User: How does an antibody grip a site where water-loving carboxylates sit beside greasy side chains? The target is the sigma 54 modulation protein / S30EA ribosomal protein from Tautonia, possibly just one domain of it.

Target: MRVVVRGVGVVVDRAIREHAGRRVGSALGRFGPRLGRVTLRLSIDGGSAVPGVRCGVTLGMPDGSVGVEDSGDEAFEAISRAVDRAGRALGREVDRRRAAI

Starting antibody Fv: VH: QVQLVESGAEVKKPGSSVKVSCKASGGAFLGYATSWVRQAPGRGLEWMGRFDPFLDIANYAQNFPGRVTITADKSTSTVYMELRSLTSDDTAVYYCARGDGRPDLSVWGQGTMVTVSS VL: AIRMTQSPSTLSASVGDRVTITCRASQTNSNRLAWYQQKPGKAPKLLIYDISTLQSGVPSRFSGSGSGTEFTLTISSLQPDDFATYYCQQKDKGLIITFGQGTRLEIK

Folding the sequences together gives this model.
């Protein structure tokens, strides 16, 4: 499993990358054999009166991908919310594929 | 684990200003917003404002109209709170606090006593 | 800003008692409600966030509930270490944080 963090209109430093990697490992580590590239995209969420952070997560698998996004008041909140949502979405996708033999 | 370490106690005269520092060590800085919360002796907690170094945005409580400025120095992982036009009502312990991936204030500094006396 | 009112202001109870502290918001807002414990001379300690989620390391005798404008912190079996002041806290959509005035829990 490889974690990539990108910023769009925001600066992503080494500390953010390292934290995001640890958070992904904690939340998605149980799926590690199924995951190739995990990409996080951080941007400004201007969809409310008070700006926040948007985090998009793409989970690469040999046979497809899962994409989710979430937002938060600050960068690490947005990462945590998006990664947790990705874990739930991936869990449902794995279960669906097993049921569909 | 991150620790928030504040600057030392201060004694100030009415009409002056104070600037308290809050240094983050042992953890990430840029991804968290830092709040300032004060507590007068024997009184409750009062949120003053926050600064987000990732977005470069501050938000302030209405109770301090024009008197509070919260800034950061990213190179030293330090957030500052400046309170101007001090009165004896500003005598309090000043805490910095932030979340740990959630918006709740889970990590707190040790507090800085600011005494305003004539 | 949303006002947060706690009741009671002071509560006396014995070890082993079930204790409930109430927090009322002046208007409906988000689910961003937290509870803090503070002992004299110490910084506040986060107990509960998102209304009912227990912070890591907090004993399971603490629980939170509520919705709308009414929220509660419950200690199911009071222990000597629970003597403290408790604060509720809310964060609104404008990112303004508001604390309740506090509830001082005294052990008989």
């Amino acid at each position: 499993m490889r974690v990539v963090v990108r910023g769009v209109g925001v600066v992503v430093d080494r500390a953010i990358r390292e934290h995001a990697g640890r958070r992904v490992g904690s939340a998605l580590g149980r799926f590690g054999p199924r995951l190739g590239r995990v990409t996080l995209r951080l941007s400004i969420d201007g969809g409310s009166a008070v700006p926040g952070v948007r985090c998009g997560v793409t989970l690469g698998m040999p046979d497809g991908s899962v994409g989710v996004e979430d937002s938060g008041d600050e960068a690490f909140e947005a990462i945590s919310r998006a990664v947790d949502r990705a874990g739930r979405a991936l869990g449902r996708e794995v279960d669906r594929r097993r049921a569909a033999i | 684990q991150v620790q928030l370490v504040e600057s030392g106690a201060e004694v100030k005269k009415p009409g002056s200003s104070v600037k308290v520092s809050c240094k983050a060590s042992g953890g990430a800085f840029l991804g968290y917003a830092t709040s300032w919360v004060r507590q007068a002796p024997g009184r409750g907690l009062e949120w003053m404002g926050r600064f987000d170094p990732f977005l470069d945005i501050a938000n302030y409580a209405q109770n301090f109209p024009g008197r509070v400025t919260i800034t950061a120095d990213k190179s030293t992982s330090t957030v500052y709170m400046e309170l101007r036009s001090l009165t004896s009502d500003d005598t309090a312990v000043y805490y910095c606090a932030r979340g740990d991936g959630r918006p709740d204030l889970s990590v707190w500094g040790q507090g800085t006593m600011v005494t305003v006396s004539s | 800003a949303i006002r947060m009112t706690q009741s009671p202001s002071t509560l006396s109870a014995s070890v082993g008692d079930r204790v409930t502290i109430t927090c009322r918001a002046s208007q409906t807002n988000s689910n961003r409600l937290a509870w803090y414990q503070q002992k004299p001379g110490k910084a506040p300690k986060l107990l509960i966030y998102d209304i009912s989620t227990l912070q890591s390391g907090v004993p399971s005798r603490f629980s939170g509930s509520g919705s709308g404008t009414e929220f509660t912190l419950t200690i199911s079996s009071l222990q000597p270490d629970d003597f403290a002041t408790y604060y509720c806290q809310q964060k609104d959509k404008g990112l303004i944080i508001t604390f309740g005035q506090g509830t001082r829990l005294e052990i008989k």

Advisor: It has to cover the nonpolar surface while giving the acids partners to replace their water. Here the target's Asp73 and Glu74 lie in a loop, near helical Ile16 and Phe76 and strand residues Leu42 and Val53. Every structure and binding verdict here is computed, not measured. Numbering is sequential along each chain, and antibody residues are marked heavy or light.

User: The first trial is heavy Asp52→Ala/light Arg32→Lys. Heavy Asp52, in CDR-H2, grazes target Asp73 and Glu74, while light Arg32, in CDR-L1, forms a salt bridge with Asp73. What happens?

Advisor: The modelled interface deteriorates, so the starting design remains the current lead. The alanine finds no steady contact, and the lysine pairs with target Glu77 instead. Heavy Pro103 also loses its packing on Glu77. Either change could be responsible.

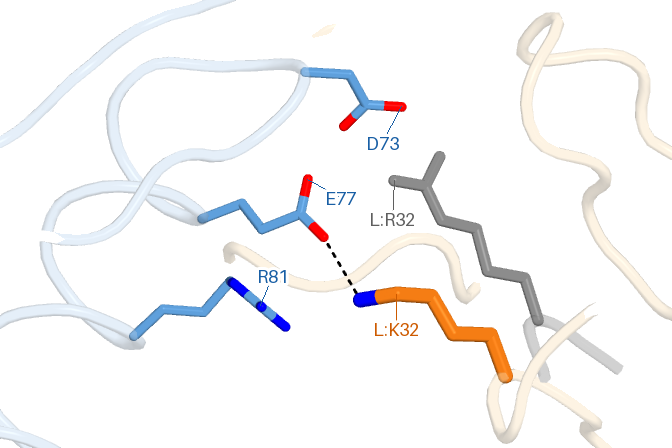
Light Arg32→Lys near target Asp73, Glu77 and Arg81, with the old side chain gray, the new one orange and target residues blue. Dashes in these pictures mark polar contacts in a single prediction; the discussion ignores those that don't recur across predictions.

User: What about heavy Phe54→Met/light Arg32→Asn? The CDR-H2 phenylalanine nestles among target Val10, Ile16, Leu42, Val53 and Ala75, and the arginine pairs with Asp73.

Advisor: This variant is less likely to bind, by the model. Methionine keeps only Val10 and Ala75, and asparagine holds nothing steadily. New CDR-H1 contacts apparently cannot offset the emptier pocket and lost salt bridge.

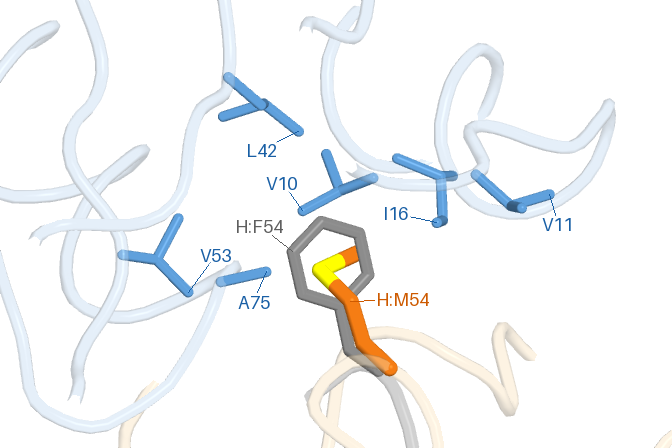
Heavy Phe54→Met with target Val10, Val11, Ile16, Leu42, Val53 and Ala75.

User: And heavy Ala28→Ser/Asp104→Asn? The alanine, in CDR-H1, rests on target Phe76, and the aspartate, in CDR-H3, has no steady partner.

Advisor: The modelled interaction gets stronger, making this the current lead. Serine still rests on Phe76 and asparagine remains unpartnered, so contacts don't explain the gain. Removing a negative charge near an acidic site might help, but neither change is tested alone.

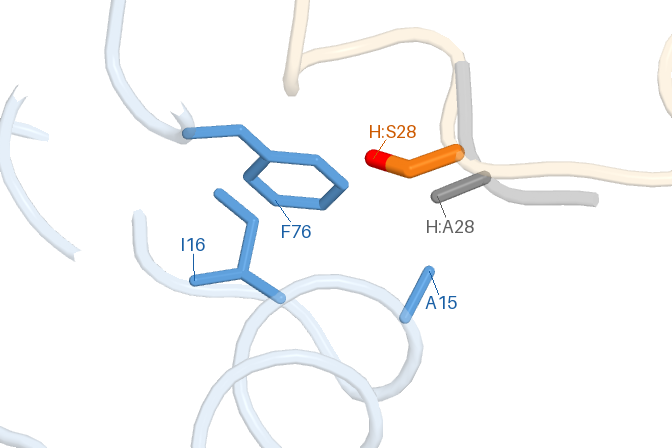
Heavy Ala28→Ser with target Ala15, Ile16 and Phe76.

User: Next is heavy Leu30→Arg/Leu55→Trp. The first leucine lies against target Asp13 and Ile16, the second against Ile44, Gly52 and Val53.

Advisor: The pair is predicted to destabilize the complex severely, and no reliable placement of the antibody emerges. A charge beside Ile16 or a bulky ring against the strands could each spoil the fit.

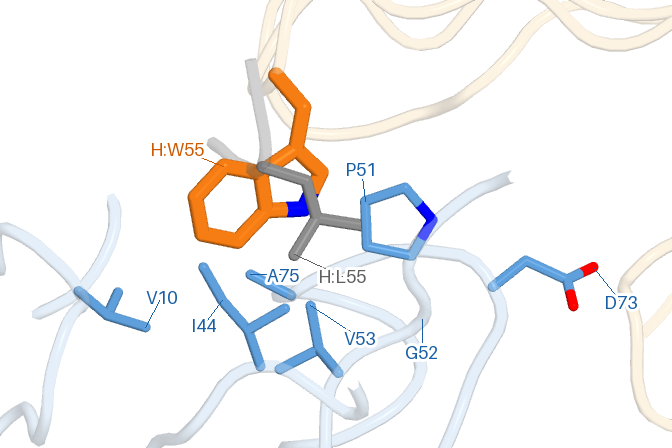
Heavy Leu55→Trp with target Val10, Ile44, Pro51, Gly52, Val53, Asp73 and Ala75.

User: How does light Lys93→Glu/Gly94→Arg fare? Both original residues, in CDR-L3, just brush target Val50.

Advisor: The modelled interface improves, and the current lead takes on both changes. The new side chains only skim target Ala49 and Val50, while a salt bridge from light Arg32 to Glu77, present in the previous lead, disappears. These contacts offer no clear explanation.

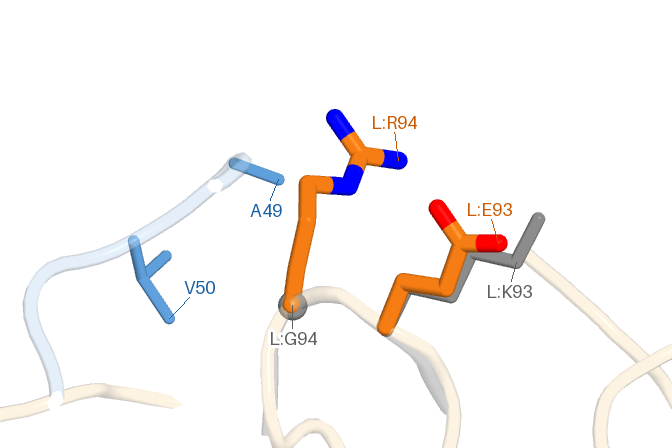
Light Lys93→Glu/Gly94→Arg beside target Ala49 and Val50.

User: Consider heavy Asp52→Lys/light Arg32→Ile. The aspartate sits at the edge of target Asp73 and Glu74, and the arginine bridges to Asp73.

Advisor: By the model, binding becomes far less likely. Lysine lies against Asp73 and hydrogen-bonds to the backbone of target Pro51, while isoleucine merely grazes target Arg81. Heavy Arg50 gains a bridge to Asp73, yet crowding by the lysine or loss of the light arginine may outweigh it.

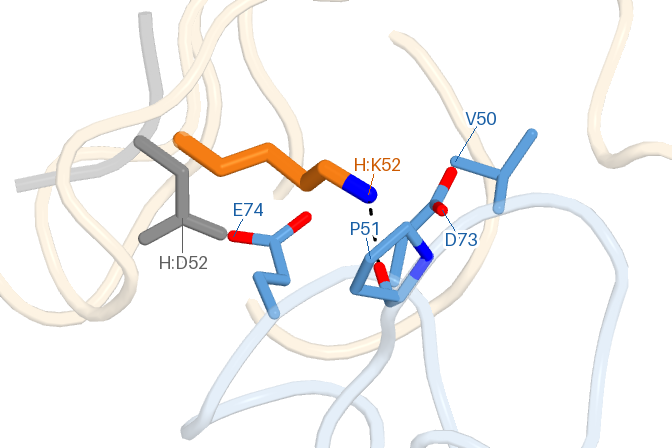
Heavy Asp52→Lys with target Val50, Pro51, Asp73 and Glu74.

User: What does heavy Asp52→Phe do alone, given that slight contact with the target's acids?

Advisor: The modelled interaction gets much weaker. The ring presses on target Asp73, and heavy Leu30 loses target Ile16, although salt bridges form elsewhere. This isolates the position: a large nonpolar group probably strips water from the carboxylate and disturbs nearby packing.

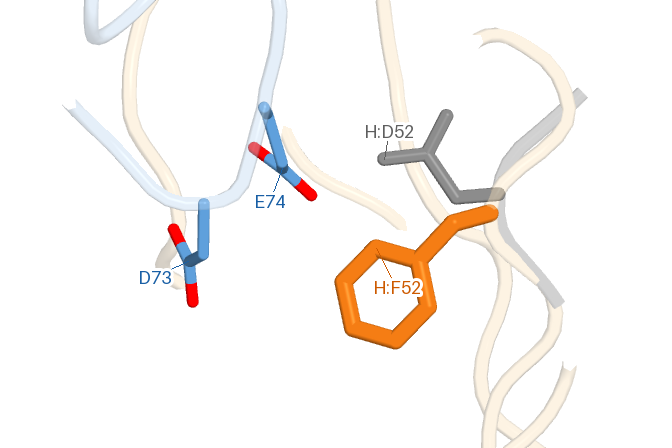
Heavy Asp52→Phe beside target Asp73 and Glu74.

User: And heavy Gly31→Arg? This CDR-H1 glycine makes a backbone-to-backbone hydrogen bond with target Phe76.

Advisor: The modelled interface deteriorates sharply, leaving no trustworthy binding arrangement. Having no side chain presumably lets glycine bring the loop close to the target's helix, where arginine would not fit.

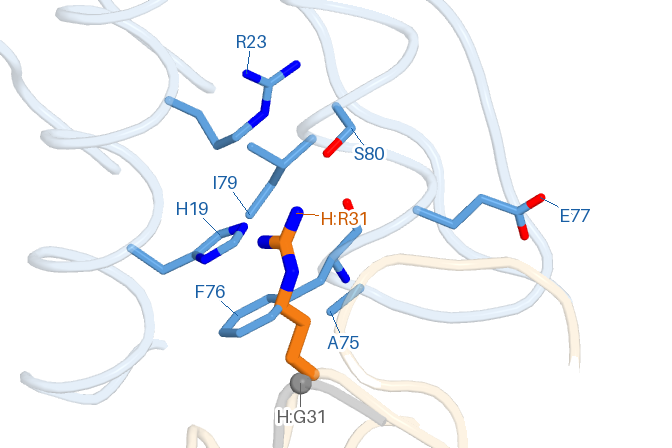
Heavy Gly31→Arg, laid onto the earlier design's pose, with target His19, Arg23, Ala75, Phe76, Glu77, Ile79 and Ser80.

User: What follows from heavy Leu55→Asn/light Arg32→Asn? The leucine covers target Ile44, Gly52 and Val53, and the arginine pairs with Asp73.

Advisor: The prediction is a greatly destabilized complex. Neither asparagine keeps a steady contact, and the antibody shifts position. Losing nonpolar packing and a charge pair together probably leaves too little to hold it in place.

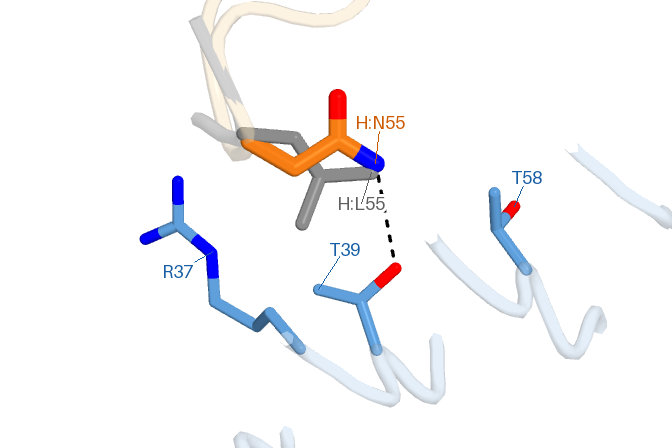
Heavy Leu55→Asn, with the old binder laid onto the new pose, and target Arg37, Thr39 and Thr58.

User: Take heavy Asn59→Tyr/light Arg94→Lys. The CDR-H2 asparagine lightly touches target Val50, and the arginine skims Ala49 and Val50.

Advisor: This design is much less likely to bind, by the model. Tyrosine hydrogen-bonds to the backbone of target Pro51, and lysine brushes only Val50. So large a drop is not evident from those contacts.

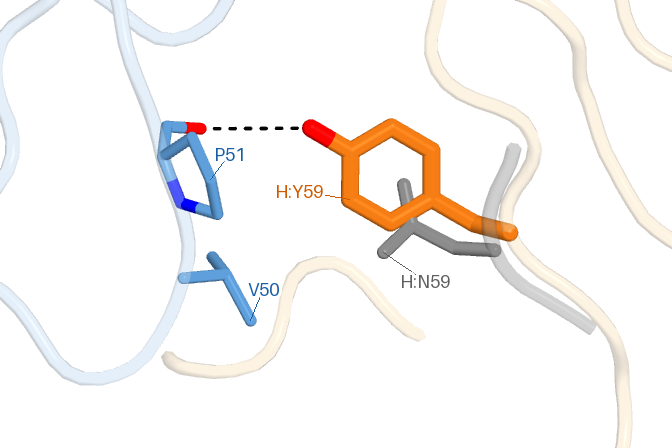
Heavy Asn59→Tyr beside target Val50 and Pro51.

User: How about heavy Ala33→Asn/light Leu95→Ile? The CDR-H1 alanine sits against target Glu74, and the CDR-L3 leucine against Val50 and Asp73.

Advisor: The modelled interaction weakens. Asparagine stays against Glu74, with a backbone hydrogen bond to it, but isoleucine keeps only Val50. Its earlier branching may fit less well, or the asparagine may be too large. New salt bridges, including light Arg94 to target Asp45, do not rescue the design.

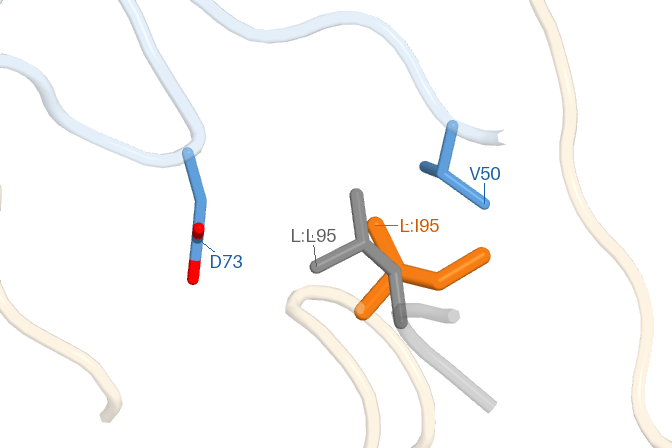
Light Leu95→Ile with target Val50 and Asp73.

User: And heavy Pro103→Asn/light Lys91→Arg? The CDR-H3 proline has no steady contact in the current lead, and the CDR-L3 lysine pairs with target Asp73.

Advisor: Here the modelled interface deteriorates greatly. Arginine preserves the salt bridge, and asparagine finds no partner. Light Arg32 gains target Glu77 but comes close to target Arg81. That repulsion, or a floppier loop without proline, could contribute.

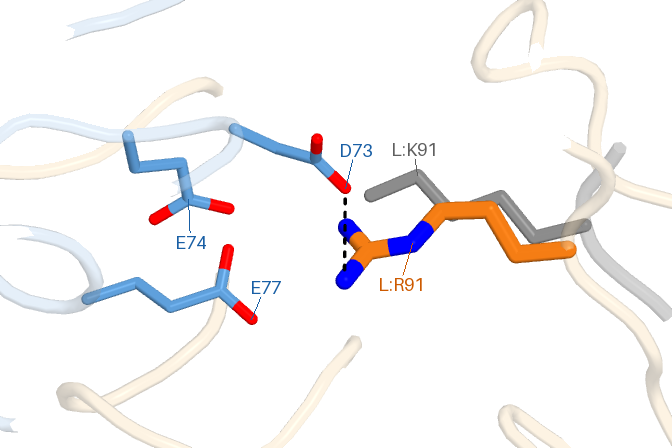
Light Lys91→Arg with target Asp73, Glu74 and Glu77.

User: What of heavy Asp52→Trp/light Arg94→Asn? The aspartate borders target Asp73 and Glu74, and the arginine grazes Ala49 and Val50.

Advisor: Together they are predicted to destabilize the complex badly, and the antibody cannot be placed with confidence. Crowding by tryptophan would agree with the phenylalanine result, though the light-chain change may share the blame.

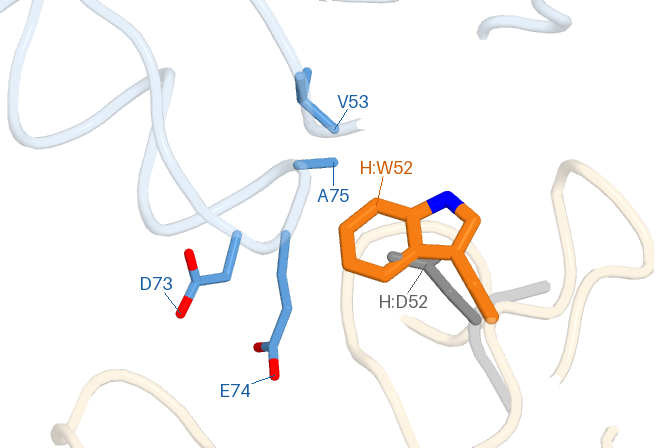
Heavy Asp52→Trp, laid onto the earlier design's pose, with target Val53, Asp73, Glu74 and Ala75.

User: Now heavy Asn59→Ile/light Arg32→His, where the asparagine brushes target Val50 and the arginine bridges to Asp73?

Advisor: The modelled interaction is about as strong as before, so the current lead stays. Isoleucine settles against Val50, while histidine makes no steady contact. Either the new packing offsets the lost bridge, or that bridge matters less than earlier trials suggest.

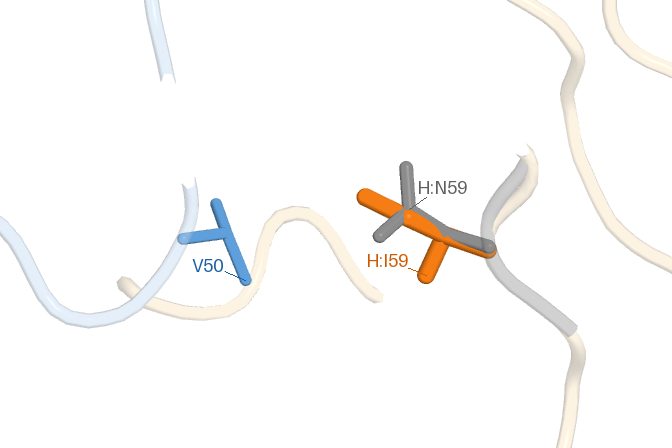
Heavy Asn59→Ile beside target Val50.

User: What does heavy Tyr32→Asn do? The tyrosine, in CDR-H1, leans on target Phe76.

Advisor: It is predicted to stabilize the complex and joins the current lead. Asparagine hydrogen-bonds to target Glu74, and heavy Pro103 now packs there too. A smaller polar side chain may let the loops close around this acid.

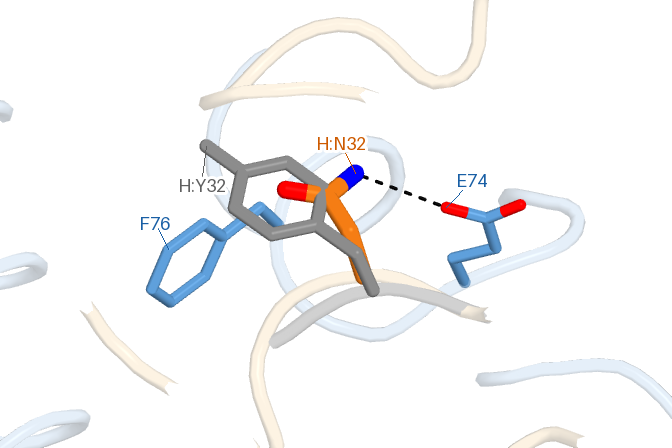
Heavy Tyr32→Asn with target Glu74 and Phe76.

User: And heavy Asn32→Thr/Gly101→Asn? The asparagine bonds to target Glu74, and the CDR-H3 glycine grazes Phe76 and Glu77.

Advisor: The modelled interface is essentially no better or worse, and the current lead is kept. Threonine rests on Phe76, and the new asparagine on target His19. Compact size at heavy position 32 may matter more than the hydrogen bond, unless the second change compensates.

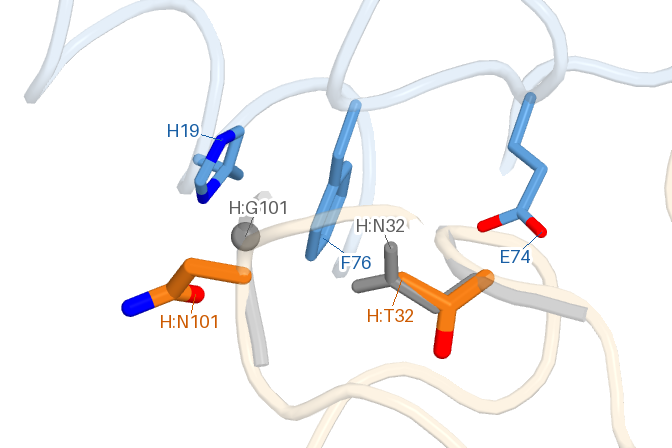
Heavy Asn32→Thr/Gly101→Asn with target His19, Glu74 and Phe76.

User: Which design is best overall?

Advisor: The one carrying heavy Ala28→Ser/Tyr32→Asn/Asp104→Asn and light Lys93→Glu/Gly94→Arg. By the model, it is far more likely to bind than the start, and its interface is confidently predicted.

Final design: VH: QVQLVESGAEVKKPGSSVKVSCKASGGSFLGNATSWVRQAPGRGLEWMGRFDPFLDIANYAQNFPGRVTITADKSTSTVYMELRSLTSDDTAVYYCARGDGRPNLSVWGQGTMVTVSS VL: AIRMTQSPSTLSASVGDRVTITCRASQTNSNRLAWYQQKPGKAPKLLIYDISTLQSGVPSRFSGSGSGTEFTLTISSLQPDDFATYYCQQKDERLIITFGQGTRLEIK

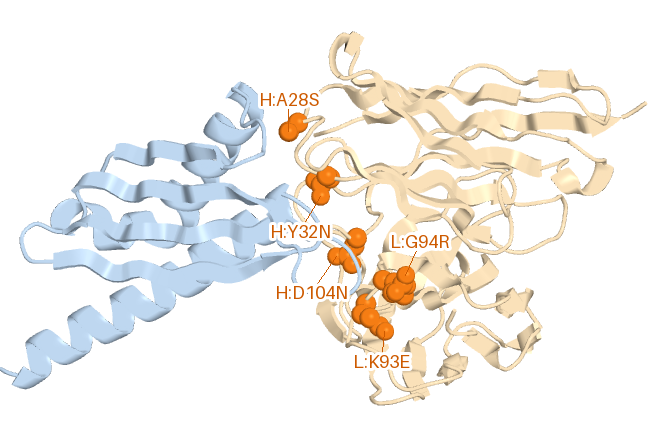
The whole final complex, with the target pale blue, the binder pale orange and side chains that differ from the start as orange spheres.

User: So what does this target want from a binder?

Advisor: The predictions favor nonpolar coverage beside well-partnered acids. Heavy Phe54 fills the hydrophobic pocket, flanked by heavy Leu30 and Leu55, while light Leu95 covers target Val50. Heavy Gly31 allows a close backbone approach to target Phe76, and heavy position 32 suits a compact polar residue. Target Glu74 pairs with heavy Arg50 and Asn32, and target Asp73 with light Lys91 and Arg32, the latter possibly replaceable. Light Glu93 and Arg94 are favored together, as are heavy Ser28 and Asn104, for unclear reasons.

The clearest things to avoid are bulk at heavy positions 31 and 52; even alanine at 52 appears only in a losing pair. Paired trials also caution against replacing the nonpolar anchors. Extra salt bridges alone are a poor guide, since several designs gain them while their modelled interfaces deteriorate.